The target is a DUF3144 domain-containing protein from Gammaproteobacteria.

Target sequence: MSKTEAQQHHETMNRFIDLANEVKNEGVGTHVVSAALMTASAVYASYVAAGNEGGLNPSGIEKVVDAYRHQMEQIQEMKRAELQQKQQDQ

Starting minibinder: GPEGESSEEAAMRRKVERQAREYAKKLEAAAKDPSLSPEKREKARRYLKEYEEIKEKGNLQELFYLLLLMLYFIYVFLSD

In silico complex, binder last:
């Protein structure tokens, strides 16, 4: 029962969301929490890409932004399908 | 019931799998691309192996998080 990277991705994402919710419950507004998550992702992307080909020069920034946009689109599509299912179930 | 939920989940799963298959094609090309670093080629092979396992036996959630991971790798590390 080896842990796949997909499973690690899902579990790690959930840990970040749990922490974000904890910070919100301590009184930090959702807009601040959302902004902090975006900033943390940008900072960590710099660490990951530092010193490799296509780092965070302007074209590297465009690649990261494009990847984020595609991820948002995939998540929104999944959410839209879930909402349609709930409306059909009443 | 289980048949109704399974049918609808199966439809969403097929959609996600089609999208993941397109990324898998890009990873196949990357795995054979001598202009990429050995590290990038090896990572492409690892994702392809994981994709083959998950498309056969994985549920919708596993496939979706693999899709997002493949997407990130392709756009951030493989694109020029």
């Amino acid at each position: 029962m080896s842990k796949t990277e997909a499973q690690q991705h899902h579990e790690t994402m959930n840990r970040f969301i749990d922490l974000a919710n904890e910070v919100k419950n301590e009184g930090v507004g959702t807009h601040v929490v959302s902004a902090a998550l975006m900033t943390a992702s940008a900072v960590y992307a710099s660490y990951v890409a530092a010193g490799n080909e296509g780092g965070l020069n302007p074209s590297g920034i465009e690649k990261v932004v494009d990847a984020y946009r595609h991820q948002m689109e995939q998540i929104q599509e999944m959410k839209r399908a879930e909402l349609q299912q709930k409306q059909q179930d009443q | 019931g289980p048949e109704g939920e399974s049918s609808e989940e199966a439809a969403m799963r097929r959609k996600v799998e089609r999208q993941a298959r397109e990324y898998a094609k890009k990873l196949e090309a990357a795995a054979k691309d001598p202009s990429l670093s050995p590290e990038k080629r090896e990572k492409a092979r690892r994702y392809l192996k994981e994709y083959e396992e998950i498309k056969e036996k994985g549920n919708l959630q596993e496939l979706f998080y693999l899709l997002l991971l493949m997407l990130y790798f392709i756009y951030v590390f493989l694109s020029d």

All structures and binding outcomes here were predicted by computation, and none has been measured.

## Round 1: Tyr47→Phe + Ser79→Thr

Following Tyr47→Phe + Ser79→Thr in the binder, the complex was predicted to be about as stable as before, so the starting design stayed. Without the hydroxyl, Phe47 lost the hydrogen bond to target Glu5 and hardly touched that residue. Thr79 kept the hydrogen bond to target Lys63, which makes sense for a bond formed through the backbone.

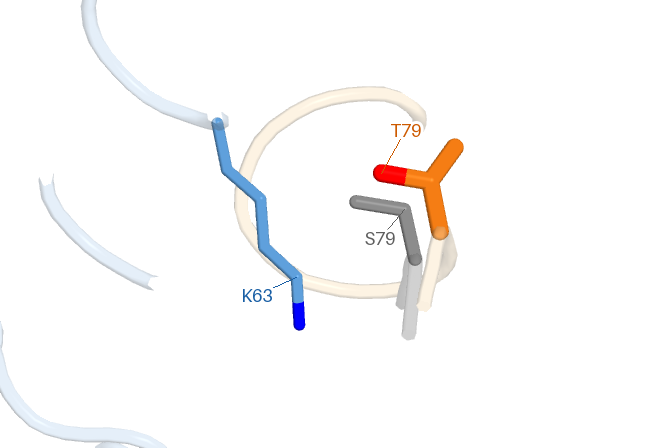
Ser79→Thr beside target Lys63, with the old side chain in gray, the new one in orange and target residues in blue. Dashes in these pictures mark polar contacts in a single prediction; only those that persist from model to model count as bonds in the text.

## Round 2: Glu50→Lys + Asp80→Trp

Under Glu50→Lys + Asp80→Trp, predicted affinity fell sharply. Glu50 had hydrogen-bonded to the backbone of target Glu5 and Ala6, and Asp80 had formed a salt bridge with target Lys63. The variant could not be placed reliably, so its contacts are unknown. One plausible problem is that those backbone groups begin a target helix, where exposed amides suit a carboxylate much better than a lysine.

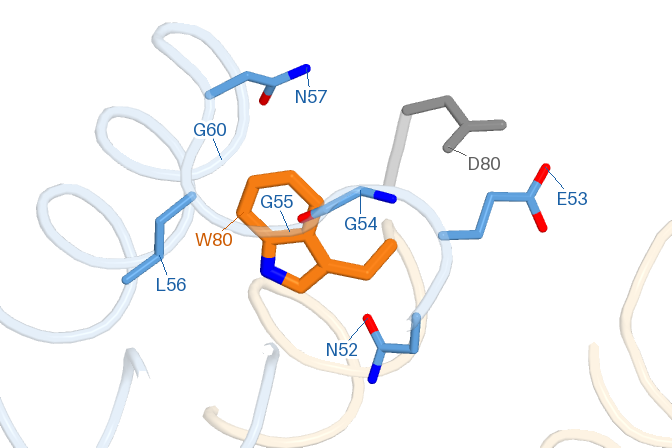
Asp80→Trp laid onto the earlier pose, near target Asn52 through Asn57 and Gly60.

## Round 3: Leu69→Tyr + Val76→Leu

With Leu69→Tyr + Val76→Leu, the binder ended up binding worse in the prediction. On its third helix, Leu69 had rested against target Glu5 and Val76 against target Val64. Both replacements are larger and may have crowded the interface, but there was no dependable pose to confirm that.

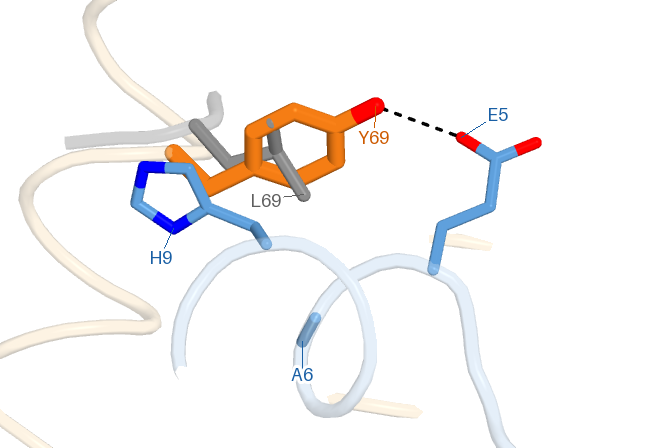
Leu69→Tyr with target Glu5, Ala6 and His9.

## Round 4: Glu8→Val + Glu62→Leu

The change was Glu8→Val + Glu62→Leu, and the computed verdict was stabilizing. On the binder's first helix, Glu8 had touched only target Gln85, whereas Val8 lay against Gln84, Gln85 and Gln88. Glu62 had merely grazed target Ala6, while Leu62 packed against target Gln7. Nonpolar side chains probably covered these patches at a lower desolvation cost, though neither mutation was tested alone. This became the best design so far.

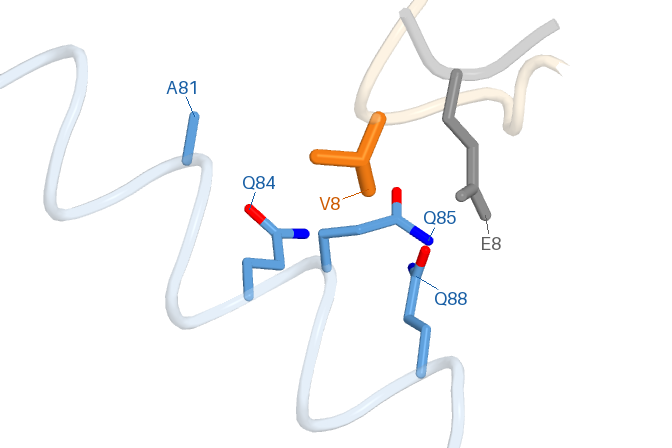
Glu8→Val with target Ala81, Gln84, Gln85 and Gln88, the old binder laid onto the new pose.

## Round 5: Leu62→Glu + Leu69→Ala

Following Leu62→Glu + Leu69→Ala, the modelled complex was less stable. The restored Glu62 gave up target Gln7 and found no lasting partner. Leu69 had been touching target Glu5 and His9, but Ala69 reached only His9. Thinner packing is a likely cause, and a new salt bridge from binder Arg46 to target Glu5 evidently did not make up for it.

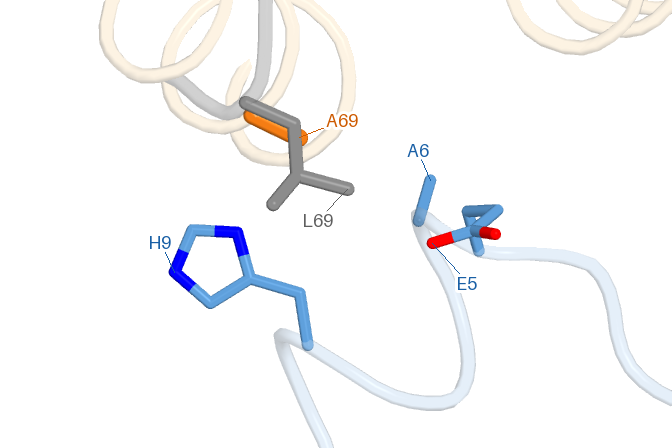
Leu69→Ala with target Glu5, Ala6 and His9.

## Round 6: Lys15→Phe + Leu62→Glu + Leu69→Ala

Under Lys15→Phe + Leu62→Glu + Leu69→Ala, expected affinity dropped a long way. Only Phe15 separated this variant from the previous one, which points to it for the extra loss. Lys15 had just brushed target Glu77, while Phe15 packed against Glu77 and Met78. Meanwhile, binder Tyr47 and Glu50 lost their hydrogen bonds to target Glu5. The ring may have gained local contact by shifting the binder off a distant anchor.

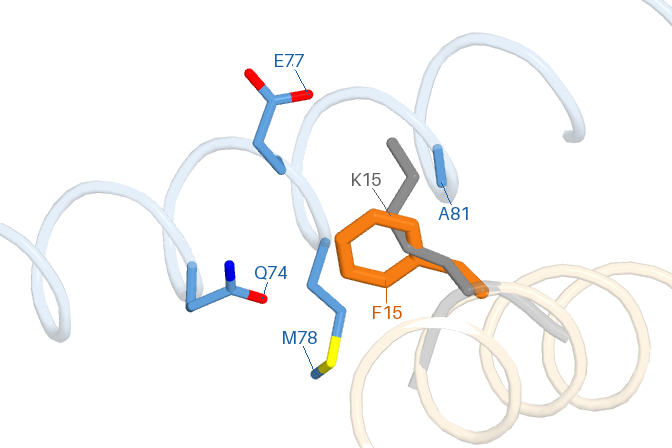
Lys15→Phe with target Gln74, Glu77, Met78 and Ala81, the old binder laid onto the new pose.

## Round 7: Lys43→Leu + Asp80→Leu

As for Lys43→Leu + Asp80→Leu, the binder was predicted to bind far worse. Lys43, on its second helix, had formed a salt bridge with target Glu5, while Asp80 by now made only glancing contact with target Lys63. Losing the Lys43 charge pair is a reasonable suspect, but no trustworthy pose emerged to check.

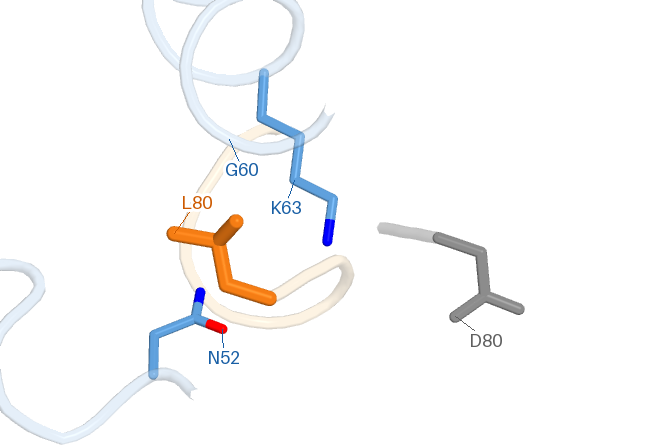
Asp80→Leu laid onto the earlier pose, with target Asn52, Gly60 and Lys63.

## Round 8: Leu66→Trp + Leu68→Thr

For Leu66→Trp + Leu68→Thr, the computed verdict was strongly destabilizing. Leu66 had sat against target Ala6, and Leu68 had spanned target His9, Gln71 and Gln74 at the center of the interface. The variant's placement was uncertain. Tryptophan may have been too bulky, or threonine too short and polar to replace a central leucine.

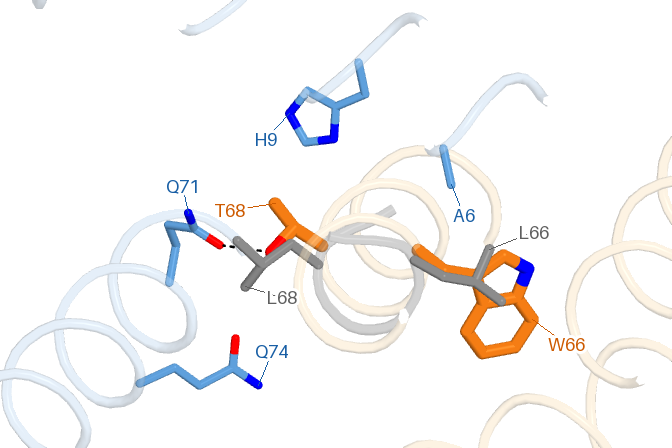
Leu66→Trp + Leu68→Thr with target Ala6, His9, Gln71 and Gln74.

## Round 9: Val8→Tyr + Tyr72→Phe

After Val8→Tyr + Tyr72→Phe, the predicted complex was about equally stable, and neither mutation was kept. Tyr8 traded valine's packing for a light touch on target Gln85, and binder position 72 barely reached target Ala67 with either ring. The contacts do not explain why the lost packing cost so little.

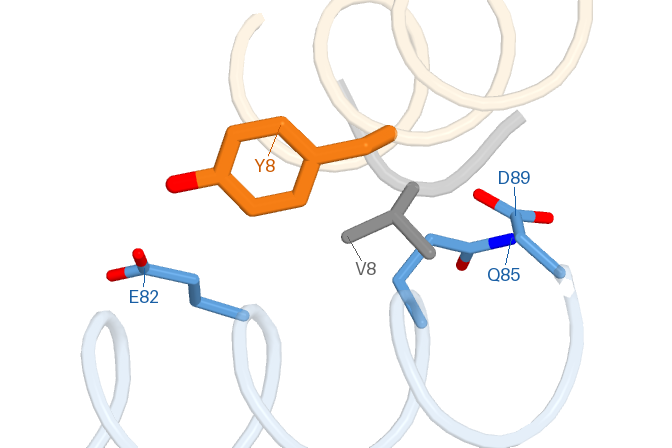
Val8→Tyr with target Glu82, Gln85 and Asp89, the old binder laid onto the new pose.

## Round 10: Glu9→Arg + Gln19→His

Under Glu9→Arg + Gln19→His, computed affinity hardly moved, so the round 4 design remained the best so far. His19 preserved the hydrogen bond to target Gln74 and added packing there, while Arg9 lost most of glutamate's contact with target Gln85. The effects may have been small or may have cancelled.

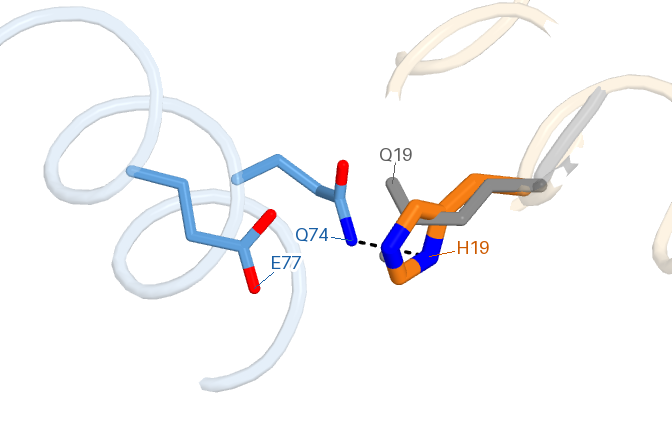
Gln19→His with target Gln74 and Glu77.

## Round 11: Val8→Ala + Leu67→Ala

With Val8→Ala + Leu67→Ala, predicted binding ended up weaker. Of the target glutamines that valine had covered, Ala8 kept only Gln84. Ala67 no longer held target Gln74, and binder Leu71 came away from the target's own Ala67. Methyl groups were probably too small to maintain this packing.

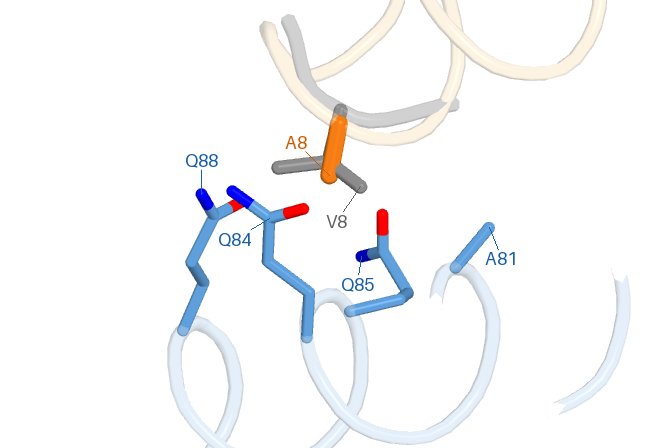
Val8→Ala with target Ala81, Gln84, Gln85 and Gln88.

## Round 12: Glu50→Tyr + Leu66→Phe + Phe77→Trp

The change was Glu50→Tyr + Leu66→Phe + Phe77→Trp, and the prediction was heavily destabilizing. It removed the carboxylate that bound the backbone of target Glu5 and Ala6, and enlarged the side chains facing target Ala6 and Val48. No convincing pose was found. Binder positions 50 and 66 had each figured in a large loss already, suggesting that the start of this target helix is unforgiving.

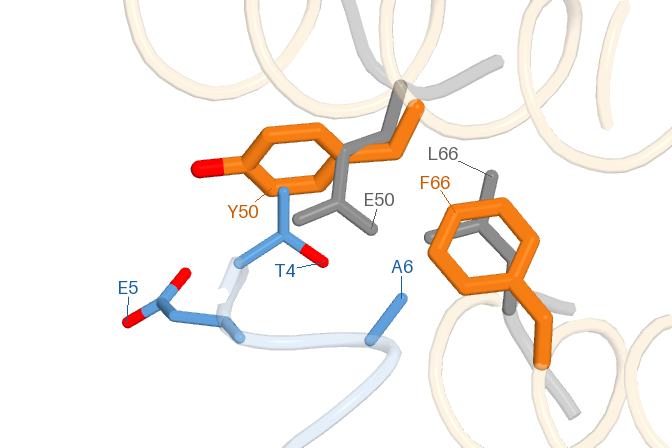
Glu50→Tyr + Leu66→Phe with target Thr4, Glu5 and Ala6.

## Round 13: Tyr65→Ala + Tyr75→Lys

Following Tyr65→Ala + Tyr75→Lys, the complex was computed to be less stable. Ala65 retained contact with target His9 and His10 but lost Met13. Lys75 gained a salt bridge to target Asp66 and gave up tyrosine's hydrogen bond to target His70. The charge pair may have been a poor exchange for the ring and its hydroxyl, although the two mutations cannot be separated.

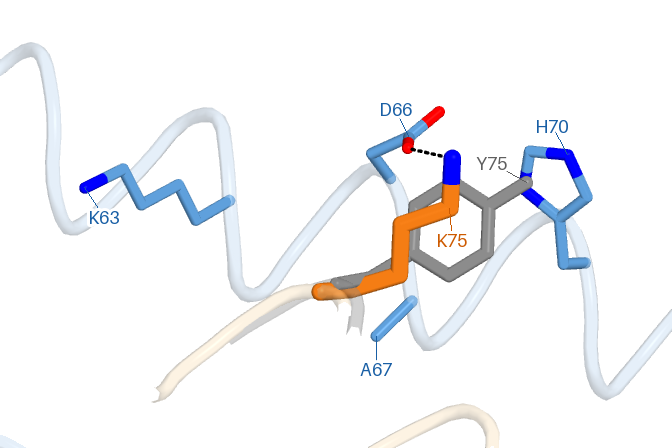
Tyr75→Lys with target Lys63, Asp66, Ala67 and His70.

## Round 14: Gln19→Asn + Asp80→Ala

Under Gln19→Asn + Asp80→Ala, predicted affinity moved upward, and both mutations joined the best design so far. The contacts offer little explanation: Asn19 still hydrogen-bonded to target Gln74, and Ala80, like the aspartate, only skimmed target Lys63. Possibly the shorter amide had less flexibility to lose on binding, or the binder's end did better without a poorly paired charge.

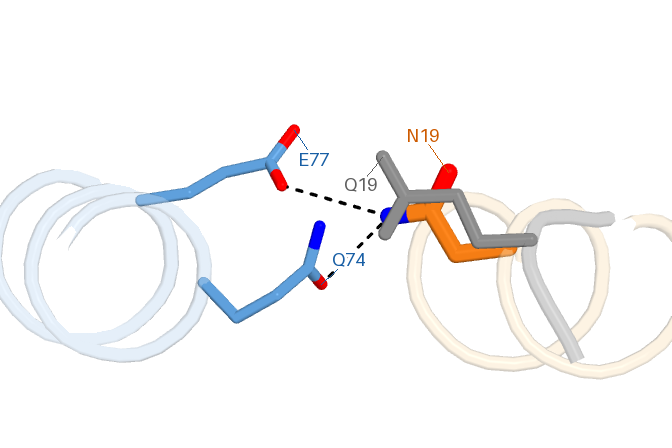
Gln19→Asn with target Gln74 and Glu77.

## Round 15: Met12→Gln + Gln61→Pro

As for Met12→Gln + Gln61→Pro, the binder was expected to bind worse. Gln12 kept methionine's packing against target Met78 and Ala81 and added a hydrogen bond to the Met78 backbone. Pro61 lost glutamine's contact with target His10. Proline, which also constrains the backbone near the start of the binder's third helix, looks the likelier cause.

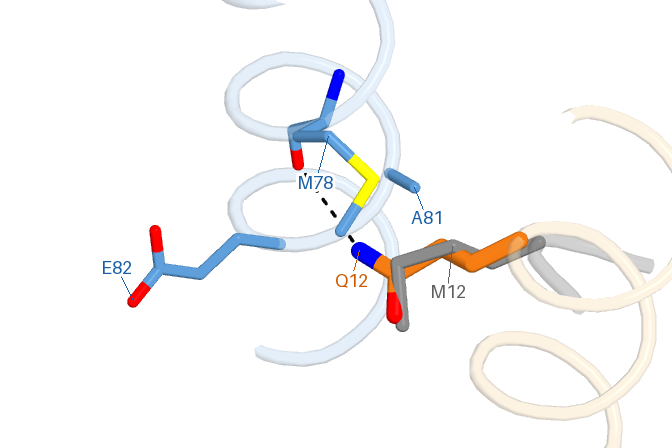
Met12→Gln with target Met78, Ala81 and Glu82.

## Round 16: Glu50→Lys + Leu69→Met + Phe77→Ala

For Glu50→Lys + Leu69→Met + Phe77→Ala, the modelled verdict was severely destabilizing. Lysine again replaced the carboxylate at the start of the target helix, alanine removed the ring that had met target Val48, and methionine replaced the leucine beside target Glu5 and His9. Both ends of the interface may have loosened, but the pose was too uncertain to tell.

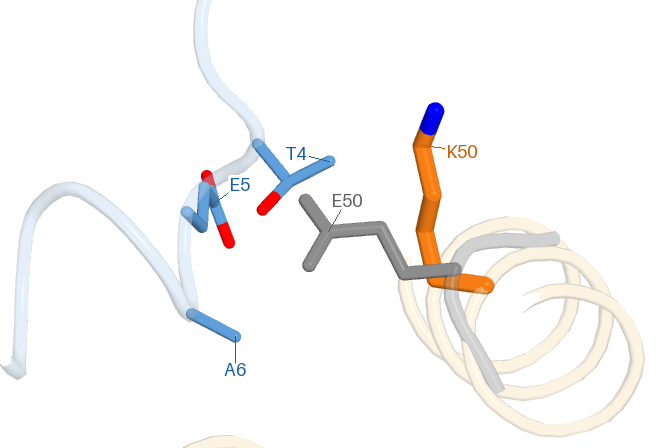
Glu50→Lys with target Thr4, Glu5 and Ala6.

## Round 17: Met12→Gln + Tyr65→Ser + Leu71→Ile

Following Met12→Gln + Tyr65→Ser + Leu71→Ile, the predicted complex was more stable, and all three were kept. Gln12 again hydrogen-bonded to the backbone of target Met78. Ser65 lost target Met13 but picked up Ala6, and it bonded to target His9 through its side chain, an option alanine had lacked. Ile71 held target His70 and Gln71 while exchanging Ala67 for Gln74.

Elsewhere, binder Ser7 gained a hydrogen bond to target Asp89, while binder Ser6 lost one to target Gln85. No single mutation can take the credit, but finding Gln12 in an improved design strengthens the case against proline in round 15.

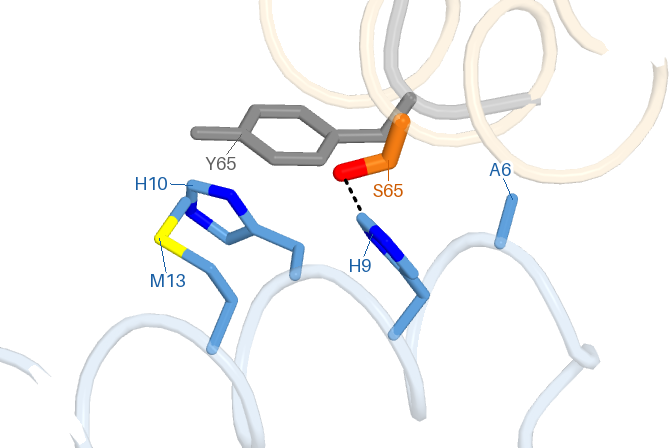
Tyr65→Ser with target Ala6, His9, His10 and Met13.

## What this target wants from a binder

The round 17 design was the best overall, with a confidently modelled interface and far better predicted binding than the start. It carried Glu8→Val + Met12→Gln + Gln19→Asn + Glu62→Leu + Tyr65→Ser + Leu71→Ile + Asp80→Ala.

Final sequence: GPEGESSVEAAQRRKVERNAREYAKKLEAAAKDPSLSPEKREKARRYLKEYEEIKEKGNLQLLFSLLLLMIYFIYVFLSA

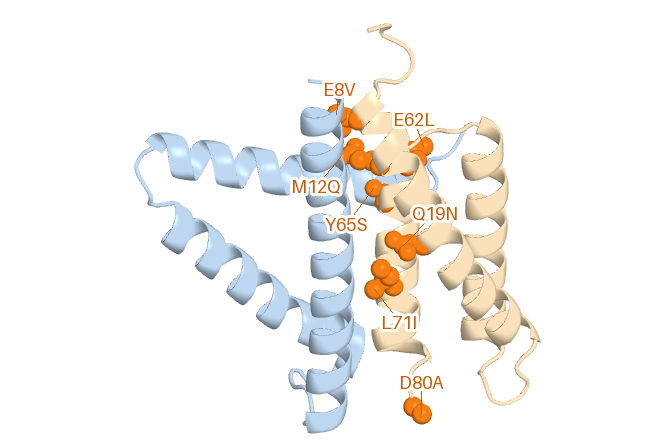
The final complex, with the target in pale blue, the binder in pale orange and side chains that differ from the start as orange spheres.

The predictions favor a largely nonpolar third helix at the center of the interface. Binder Phe64, Leu67, Leu68 and Ile71 covered the target helix from His70 to Met78, while Leu62, Leu69 and the small, hydrogen-bonding Ser65 met the target stretch from Glu5 to His10. Farther along, binder Tyr75 bonded to target His70, and Val76 and Phe77 covered target Val64 and Val48.

Around target Glu5, they favor keeping the binder's polar cluster: an acid at 50 for the exposed backbone and a base at 43 for the side chain. The hydroxyl of binder Tyr47 appeared dispensable. On the binder's first helix, the preferred combination was valine at 8 near target Gln85, lysine at 15 near target Glu77, and amides at 12 and 19 to hydrogen-bond with target Met78 and Gln74.

They disfavor aromatic bulk at binder positions 15, 66 and 69, shortening the leucines at 67 to 69, proline at 61, lysine at 75, and large hydrophobic residues at 80, where alanine was accepted. Every variant that replaced Glu50 was predicted to bind far worse. Since the mutations always came in groups, these preferences are inferences, and the firmest are those that recurred across rounds.